The surface this nanobody covers belongs to a GIY-YIG domain-containing protein. It runs from a charged N-terminal loop, across strands bearing aromatic side chains, to the edges of nearby helices and the C-terminal tail.

The target's sequence: MKERFFYVYILTNQWNTVLYIGVTGNLIKRIFEHKNKVVEGFSNKYKLNKLIYFETFTTFEEAVKREKQLKNWHREWKLNLIKTMNPEFKDLYSEII

The starting nanobody (VHH): DVQLVESGGGLVQPGGSLRLSCAASGFTFSSYAMGWFRQAPGKEREFIGTIYKNGPVPIYAVSEKGRFTISRDNSKNTLYLQMNSLRPEDTAVYYCARIDVIEGDLRAEYWGQGTLVTVSS

The two are predicted to dock like this:
């Protein structure tokens, strides 16, 4: 019996000043790619490689829907959401590997 | 061998509470993330949430709405699900699972046999 996961995740820089929201079917690989600068675009340009939040889904459609929702949120609402689960803004990567 | 045994299910009235336990053996419990799932009759299995190695930072399904709390006691090799304000739609078989890294991906590969929760007046 096997369950496949999909994720909405939030990255930040070392100063917690910029937020990046993404979606993936493989969280470990995607965060590894961000940390090693193999992902092109905004997150690489601004050194956004600290994983501070994620949500887990069993369908891609639900994850994409949530990603779109969070991208429309005010920054302060996103920060409040993160703080409910990760108030110290620790890098969560070590917890998933 | 890896074994996961759920317990604590039963019949409960709407608005009631239950605490489920998942006893783990055959592996180093503190080294793995753990998850809770449920499956209502005739429905697909639904993800409830995960708790990572060092707890107490659980990650819940967005639809969970705050009535359930996942915790773990690594000294007792036990995963818990506290369920409050139960409703008839929470009637399901509840499963715990170990979350493995398989081929660089998180997978729920090892499952318990489940414990039945029935919420009925």
């Amino acid at each position: 019996m096997k369950e496949r996961f999909f994720y909405v995740y939030i990255l930040t820089n070392q100063w917690n000043t910029v937020l990046y929201i993404g979606v993936t079917g493989n969280l470990i690989k995607r965060i590894f790619e961000h940390k090693n600068k193999v992902v092109e675009g905004f997150s690489n340009k601004y050194k956004l490689n600290k994983l501070i939040y994620f949500e887990t889904f069993t369908t891609f459609e639900e994850a994409v829907k949530r990603e779109k929702q969070l991208k429309n949120w005010h920054r302060e609402w996103k920060l409040n959401l993160i703080k409910t689960m990760n108030p110290e803004f620790k890098d969560l990567y070590s917890e998933i590997i | 061998d890896v074994q996961l045994v759920e317990s604590g299910g039963g019949l409960v009235q709407p608005g009631g509470s239950l605490r489920l336990s998942c006893a783990a053996s055959g592996f180093t419990f503190s080294s793995y993330a753990m998850g809770w799932f449920r499956q209502a009759p005739g429905k697909e299995r639904e993800f409830i949430g995960t708790i990572y190695k060092n707890g107490p930072v659980p990650i819940y399904a967005v639809s969970e709405k705050g009535r359930f709390t996942i915790s773990r006691d690594n000294s007792k090799n036990t995963l818990y699900l506290q369920m409050n304000s139960l409703r008839p739609e929470d009637t399901a078989v509840y499963y715990c699972a170990r979350i493995d890294v398989i081929e660089g991906d998180l997978r729920a590969e090892y499952w318990g046999q489940g414990t039945l929760v029935t919420v009925s007046s």

Residues are numbered sequentially along each chain, without an antibody numbering scheme. The binder's CDR3 loop lies over target Lys2, Phe5, Tyr7, Asn26 and Ile28, its CDR2 loop meets target Phe54, Met85, Glu95 and Ile96, and its framework also joins the interface.

All structures and outcomes here come from a prediction model, with no experimental confirmation. Each step mutates the binder and is compared with the parent, the best design up to that point.

## Step 1: Tyr52 and Asp105

What does p.Tyr52Arg + p.Asp105Ser do? It is predicted to be severely damaging. In the parent, binder Tyr52 rests against target Phe54, Glu95 and Ile96, and binder Asp105 against target Asn26. The variant cannot be placed reliably on the target, and the effects of the two mutations cannot be separated.

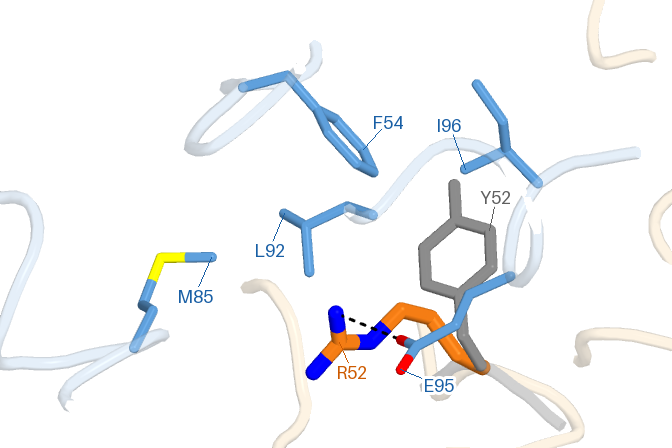
The p.Tyr52Arg site, with the old side chain in gray, the new one in orange and target residues, including Phe54, Glu95 and Ile96, in blue. These views use one predicted model apiece and draw its polar contacts as dashes; the discussion ignores those that don't recur across predictions.

## Step 2: Val57 and Arg107

How does p.Val57Ile + p.Arg107Ile fare? The calculation favors it, and it becomes the parent. Binder position 57 touches target Met85 before and after. Binder Arg107 holds a positive charge close to target Lys2, whereas isoleucine lies against Lys2 and Arg4, so relief of repulsion is a plausible contributor.

Elsewhere, binder Ala108 gains a backbone hydrogen bond with target Glu3 and binder Lys53 reaches target Glu95, while binder Val62 loses touch with target Arg66.

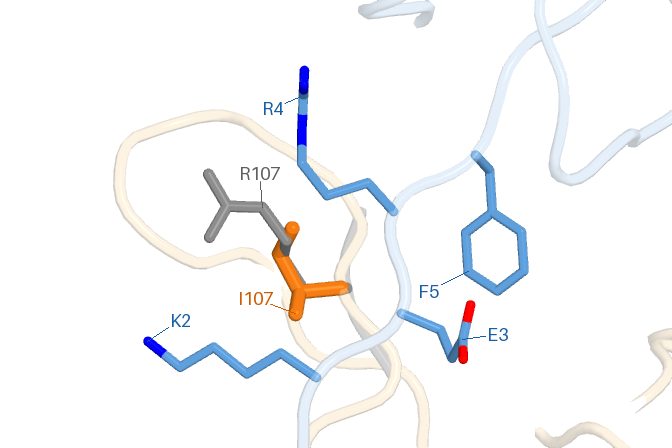
The p.Arg107Ile site beside target Lys2, Glu3, Arg4 and Phe5.

## Step 3: Ile57

What comes of an aromatic ring in CDR2, p.Ile57Tyr? It is predicted to be tolerated, ranking about level, and the parent stays. Tyrosine keeps the contact with target Met85 and adds one with Asn86, so touching more of the target need not improve a design.

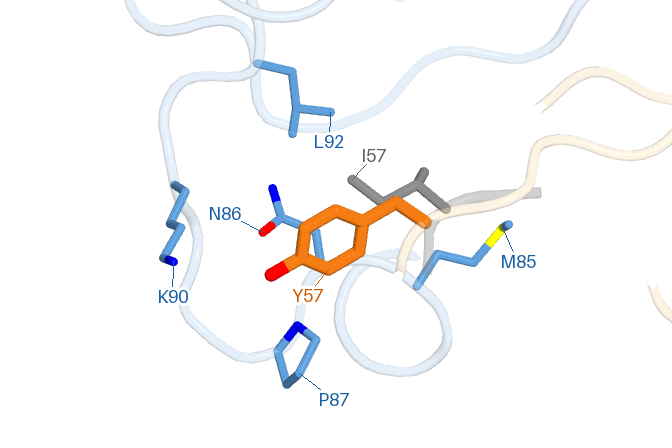
The p.Ile57Tyr site with target Met85, Asn86 and their neighbors.

## Step 4: Asp105 and Leu106

How does CDR3 respond to p.Asp105Pro + p.Leu106Arg? The result is a large predicted loss, with no dependable model of the complex. In this parent, binder Asp105 forms a salt bridge with target Arg4 as well as touching Asn26, and binder Leu106 leans on target Ile28. Losing the charge pair, constraining the backbone and putting a charge against a hydrophobic residue could each contribute.

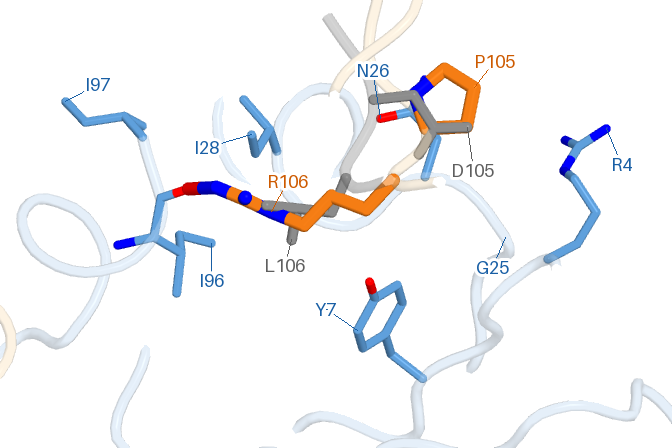
The p.Asp105Pro + p.Leu106Arg sites with target residues including Arg4, Tyr7, Asn26 and Ile28.

## Step 5: Ile59 and Asp105

Where does p.Ile59Leu + p.Asp105Ser rank? It is far inferior by the score. The parent's Ile59 sits on target Phe54 and Glu55, but the variant's contacts are too uncertain to read. Serine cannot form the salt bridge to target Arg4, though the altered branching at binder position 59 may also matter.

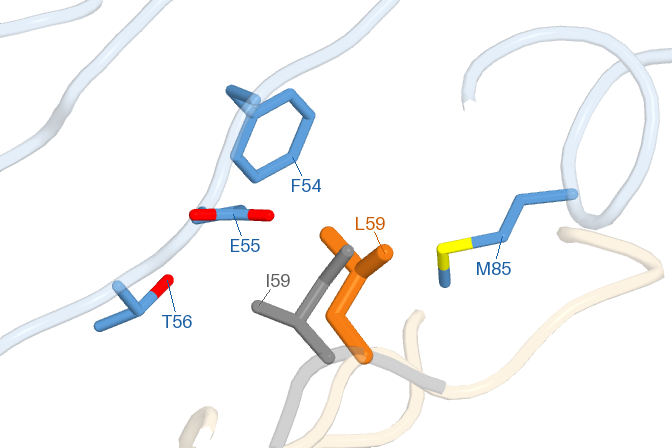
The p.Ile59Leu site with target Phe54, Glu55, Thr56 and Met85.

## Step 6: Asp105

What does p.Asp105Ile do alone? It is expected to reduce affinity sharply, and no credible binding arrangement emerges. Here the effect belongs to a single position. The likely reason is that a branched hydrocarbon cannot replace a carboxylate beside the charged Arg4 and polar Asn26 of the target.

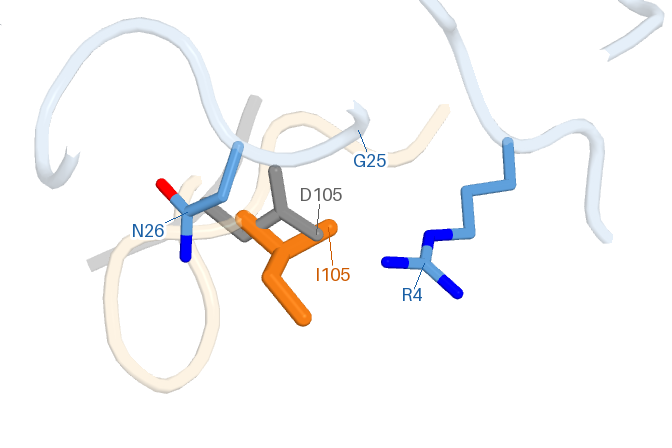
The p.Asp105Ile site with target Arg4, Gly25 and Asn26.

## Step 7: Val101

Does one extra carbon, p.Val101Ile, make a difference? It is predicted to be advantageous and is carried forward. Valine touches target Ile28, while isoleucine reaches both Ile28 and Ile97, apparently filling a hydrophobic space between them. Binder Ala108 also settles against target Glu3, and binder Glu109 gains a salt bridge with target Lys2.

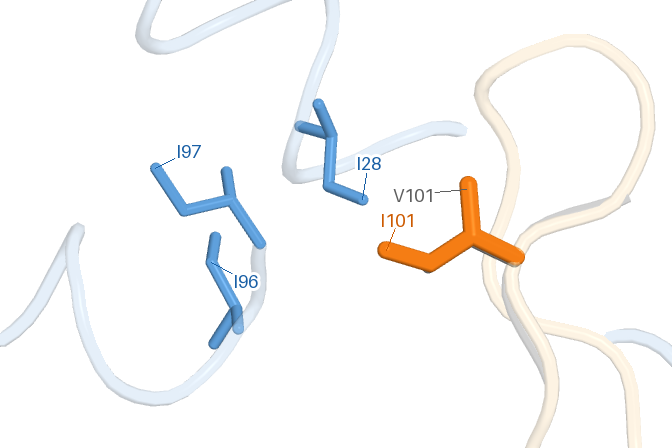
The p.Val101Ile site with target Ile28, Ile96 and Ile97.

## Step 8: Asn54 and Asp105

What follows from p.Asn54Ser + p.Asp105Pro? The calculation strongly disfavors the pair and leaves the binder's placement unresolved. Binder Asn54 only grazes target Glu95 in the parent, so suspicion falls more on the proline, which removes the acidic partner of target Arg4.

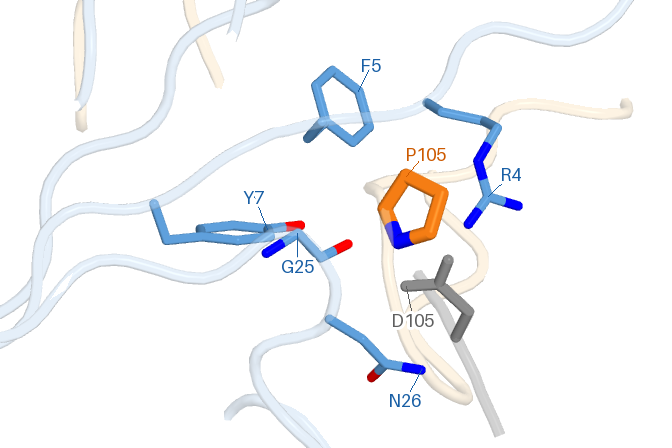
The p.Asp105Pro site, with the variant laid onto the earlier design's pose, near target Arg4, Phe5, Tyr7 and Asn26.

## Step 9: Ile99 and Ile101

How do two aliphatic swaps, p.Ile99Val + p.Ile101Leu, compare with the parent? They give a predicted loss. Binder Val99 still meets target Phe5, but binder Leu101 only brushes target Ile28 and no longer reaches Ile97. The binder's Trp111 also loses its packing against target Met1. This suggests that shape matters at position 101, although the shorter residue at 99 may share the cost.

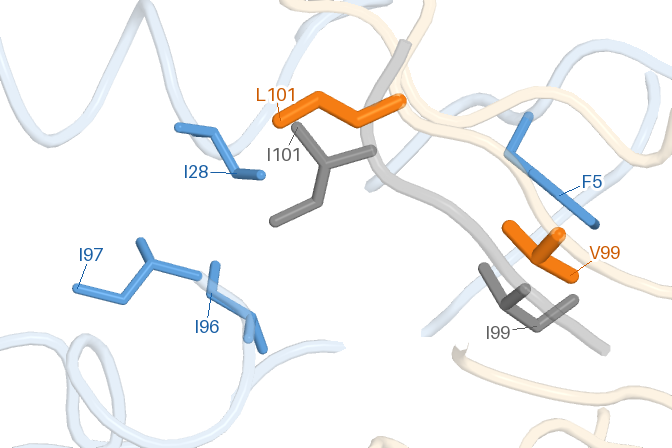
The p.Ile99Val + p.Ile101Leu sites with target Phe5, Ile28, Ile96 and Ile97.

## Step 10: Ile99 and Asp105

And what of p.Ile99Val + p.Asp105Ala? This pair is predicted to be very damaging, and yields no trustworthy complex. It trims the side chain on target Phe5 and removes the charge facing target Arg4. Since binder Val99 keeps its contact in step 9, alanine is the likelier cause.

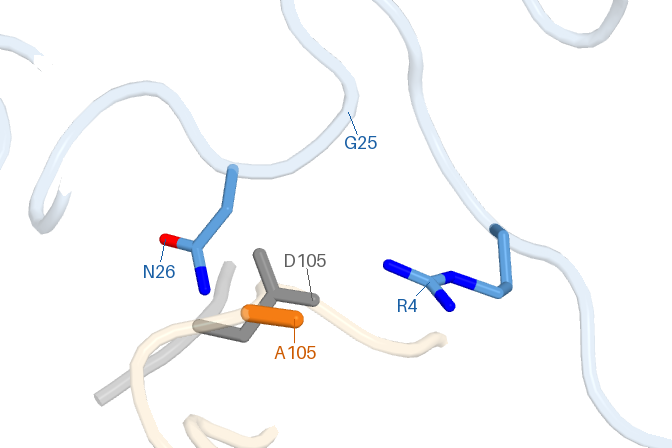
The p.Asp105Ala site with target Arg4, Gly25 and Asn26.

## Step 11: Ile101

What is the effect of p.Ile101Tyr? Affinity is expected to fall steeply. The parent's isoleucine lies against target Ile28 and Ile97, whereas the tyrosine variant finds no convincing fit. A large ring with a polar tip probably asks too much of this space.

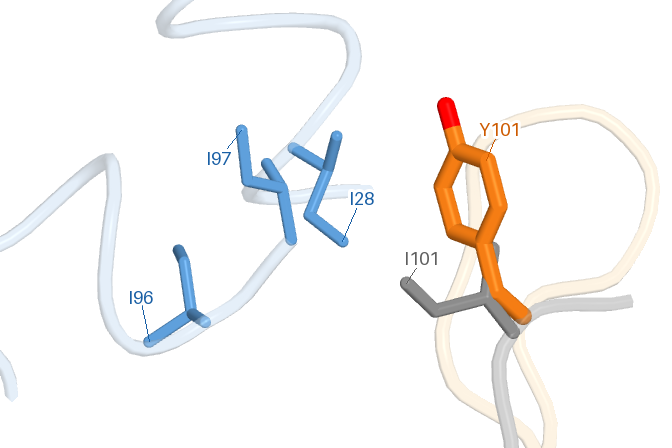
The p.Ile101Tyr site with target Ile28, Ile96 and Ile97.

## Step 12: Thr50 and Asn54

How does CDR2 take p.Thr50Phe + p.Asn54Asp? The variant is heavily disfavored, and its position on the target is uncertain. Binder Thr50 has no consistent target contact, and binder Asn54 skims target Glu95. Phenylalanine might crowd its neighbors and aspartate might repel that glutamate, but the contacts do not settle the matter.

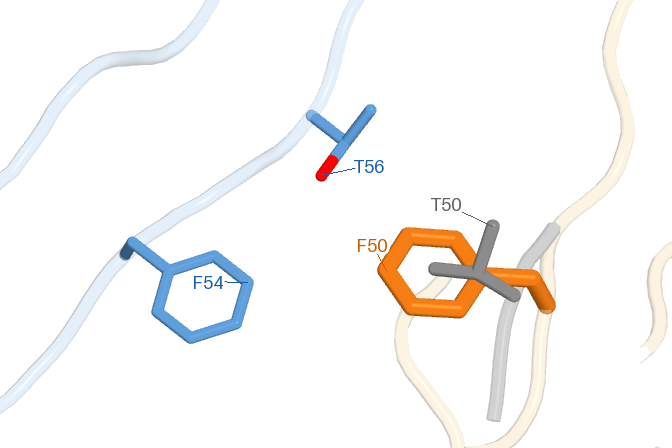
The p.Thr50Phe site with target Phe54 and Thr56.

## Step 13: Leu106

What happens with p.Leu106Trp? It brings a large predicted loss. Leucine rests on target Ile28, and with tryptophan the complex can no longer be modelled with confidence. Both side chains are hydrophobic, so size or shape is the probable difficulty.

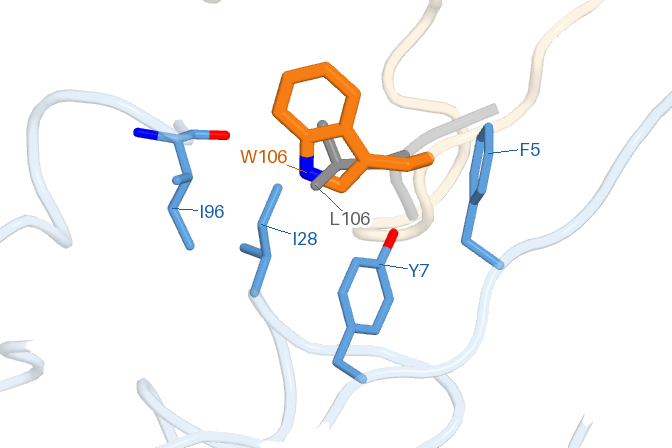
The p.Leu106Trp site with target Phe5, Tyr7, Ile28 and Ile96.

## Step 14: Leu106 and Ile107

Where does p.Leu106Phe + p.Ile107Asp land? By the score it is far inferior, with no reliable contacts to inspect. Aspartate might seem a natural partner for target Lys2 and Arg4, but it gives up isoleucine's packing against them. The ring replacing leucine near target Ile28 could also be responsible, echoing step 13.

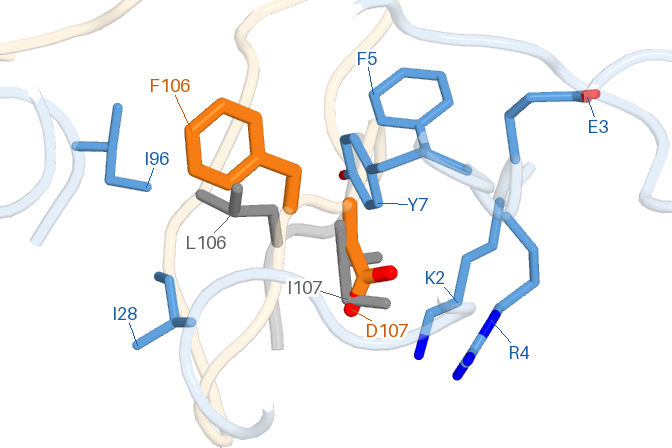
The p.Leu106Phe + p.Ile107Asp sites with target residues including Lys2, Arg4, Tyr7 and Ile28.

## Step 15: Ile57 and Asp105

How is p.Ile57Val + p.Asp105Gln judged? It is disfavored by the calculation. Either residue at binder position 57 makes only glancing contact with target Met85. Binder Gln105 stays against target Asn26 but lacks the salt bridge to Arg4, suggesting that a neutral polar side chain does only part of aspartate's job.

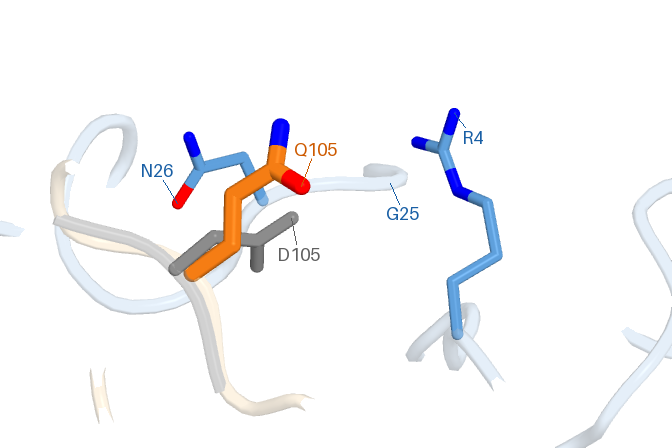
The p.Asp105Gln site with target Arg4, Gly25 and Asn26.

## Step 16: Pro56 and Ala108

What do two aromatic residues, p.Pro56Trp + p.Ala108Tyr, bring? They are predicted to be highly damaging, leaving no well-defined complex. Binder Pro56 hardly meets target Glu95, but binder Ala108 nestles against target Glu3 and Phe5, bonding to Glu3 backbone to backbone. Tyrosine may prevent that close approach, though it is not tested separately.

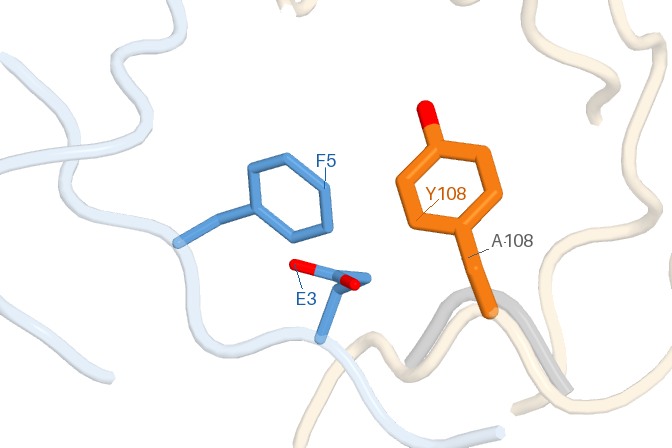
The p.Ala108Tyr site with target Glu3 and Phe5.

## Step 17: Asn54 and Pro56

What comes of p.Asn54Lys + p.Pro56Val? It is expected to enhance affinity and becomes the parent. Both positions make only marginal contact with target Glu95 before and after, so the contacts do not explain the gain. Longer-range attraction between lysine and that glutamate is one possibility, and a less constrained loop is another.

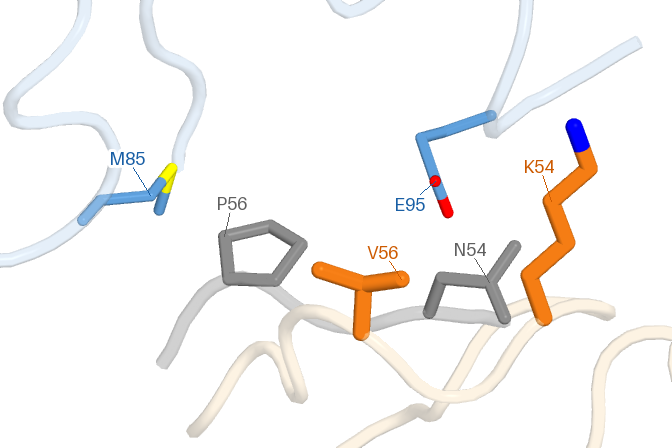
The p.Asn54Lys + p.Pro56Val sites with target Met85 and Glu95.

## Step 18: Ile99 and Gly104

How does p.Ile99Asp + p.Gly104Phe turn out? The predicted loss is large, and the binder has no clear placement. Aspartate puts a charge where isoleucine covers the ring of target Phe5. Phenylalanine adds bulk where glycine just skirts target Asn26, Ile28 and Lys29. Either could account for the result.

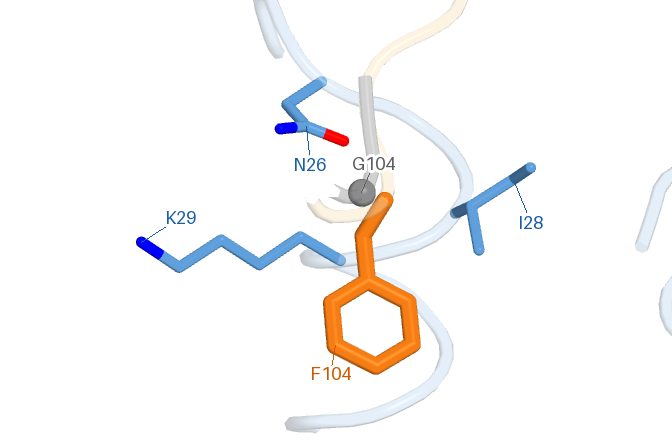
The p.Gly104Phe site with target Asn26, Ile28 and Lys29.

## Step 19: Glu109

Does a shorter acid, p.Glu109Asp, change anything? It is predicted to be tolerated, with no clear difference, so the parent is retained. Glutamate lies along target Lys2 and forms a salt bridge with it, while aspartate scarcely reaches target Met1 and Lys2. This salt bridge appears to contribute little.

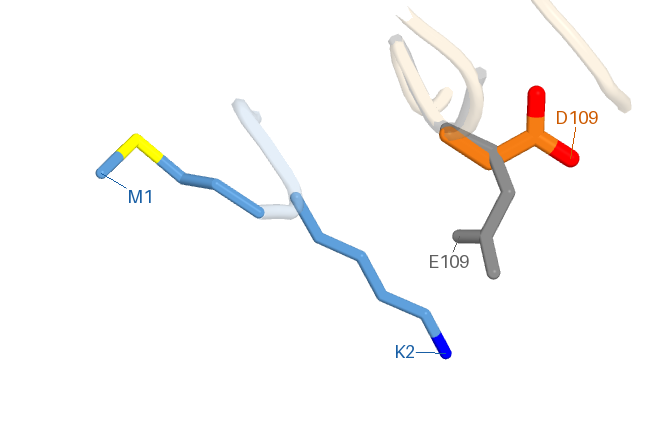
The p.Glu109Asp site with target Met1 and Lys2.

## The resulting design

The best design overall is the one from step 17, carrying p.Asn54Lys + p.Pro56Val + p.Val57Ile + p.Val101Ile + p.Arg107Ile. It is far superior to the start by the score, and its interface is predicted with moderate confidence.

Its sequence: DVQLVESGGGLVQPGGSLRLSCAASGFTFSSYAMGWFRQAPGKEREFIGTIYKKGVIPIYAVSEKGRFTISRDNSKNTLYLQMNSLRPEDTAVYYCARIDIIEGDLIAEYWGQGTLVTVSS

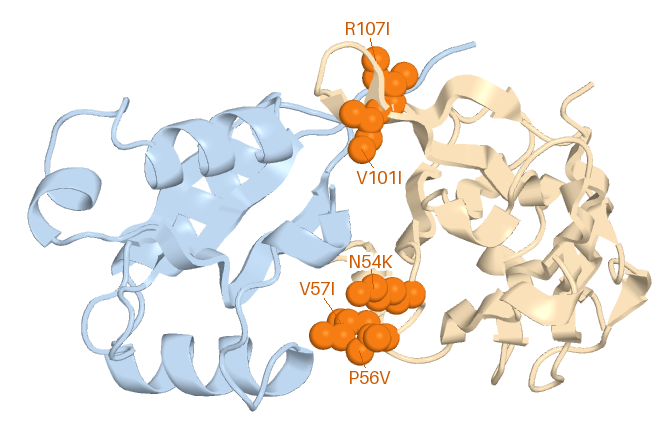
The whole final complex, with the target in pale blue, the binder in pale orange and side chains that differ from the start as orange spheres.

## What this target wants

The predictions favor a binder with a broad hydrophobic footing. Binder Phe37, Phe47, Ile99 and Ala108 gather around target Phe5, binder Tyr52 and Ile59 cover target Phe54, and binder Trp111 hydrogen-bonds to the backbone of target Met1. None of these is mutated alone, so their importance is inferred mainly from the modelled structure.

The clearest preferences lie in CDR3. Binder position 105 favors aspartate, facing target Arg4, and every variant that replaces it ranks lower. Position 101 favors isoleucine, spanning target Ile28 and Ile97, and position 106 favors leucine against target Ile28. Variants with aromatic rings at either 101 or 106 fare very poorly.

On the evidence of paired mutations, the predictions also favor an uncharged isoleucine at binder position 107 beside target Lys2, and lysine at 54 with valine at 56 near target Glu95. There is latitude at binder position 57, which accepts isoleucine or tyrosine, and at 109, which accepts either acid.

The calculations argue against removing the acid that faces target Arg4, putting charges against target Phe5 or Ile28, placing a positive charge beside target Lys2, and adding large rings where CDR3 already lies close to the target.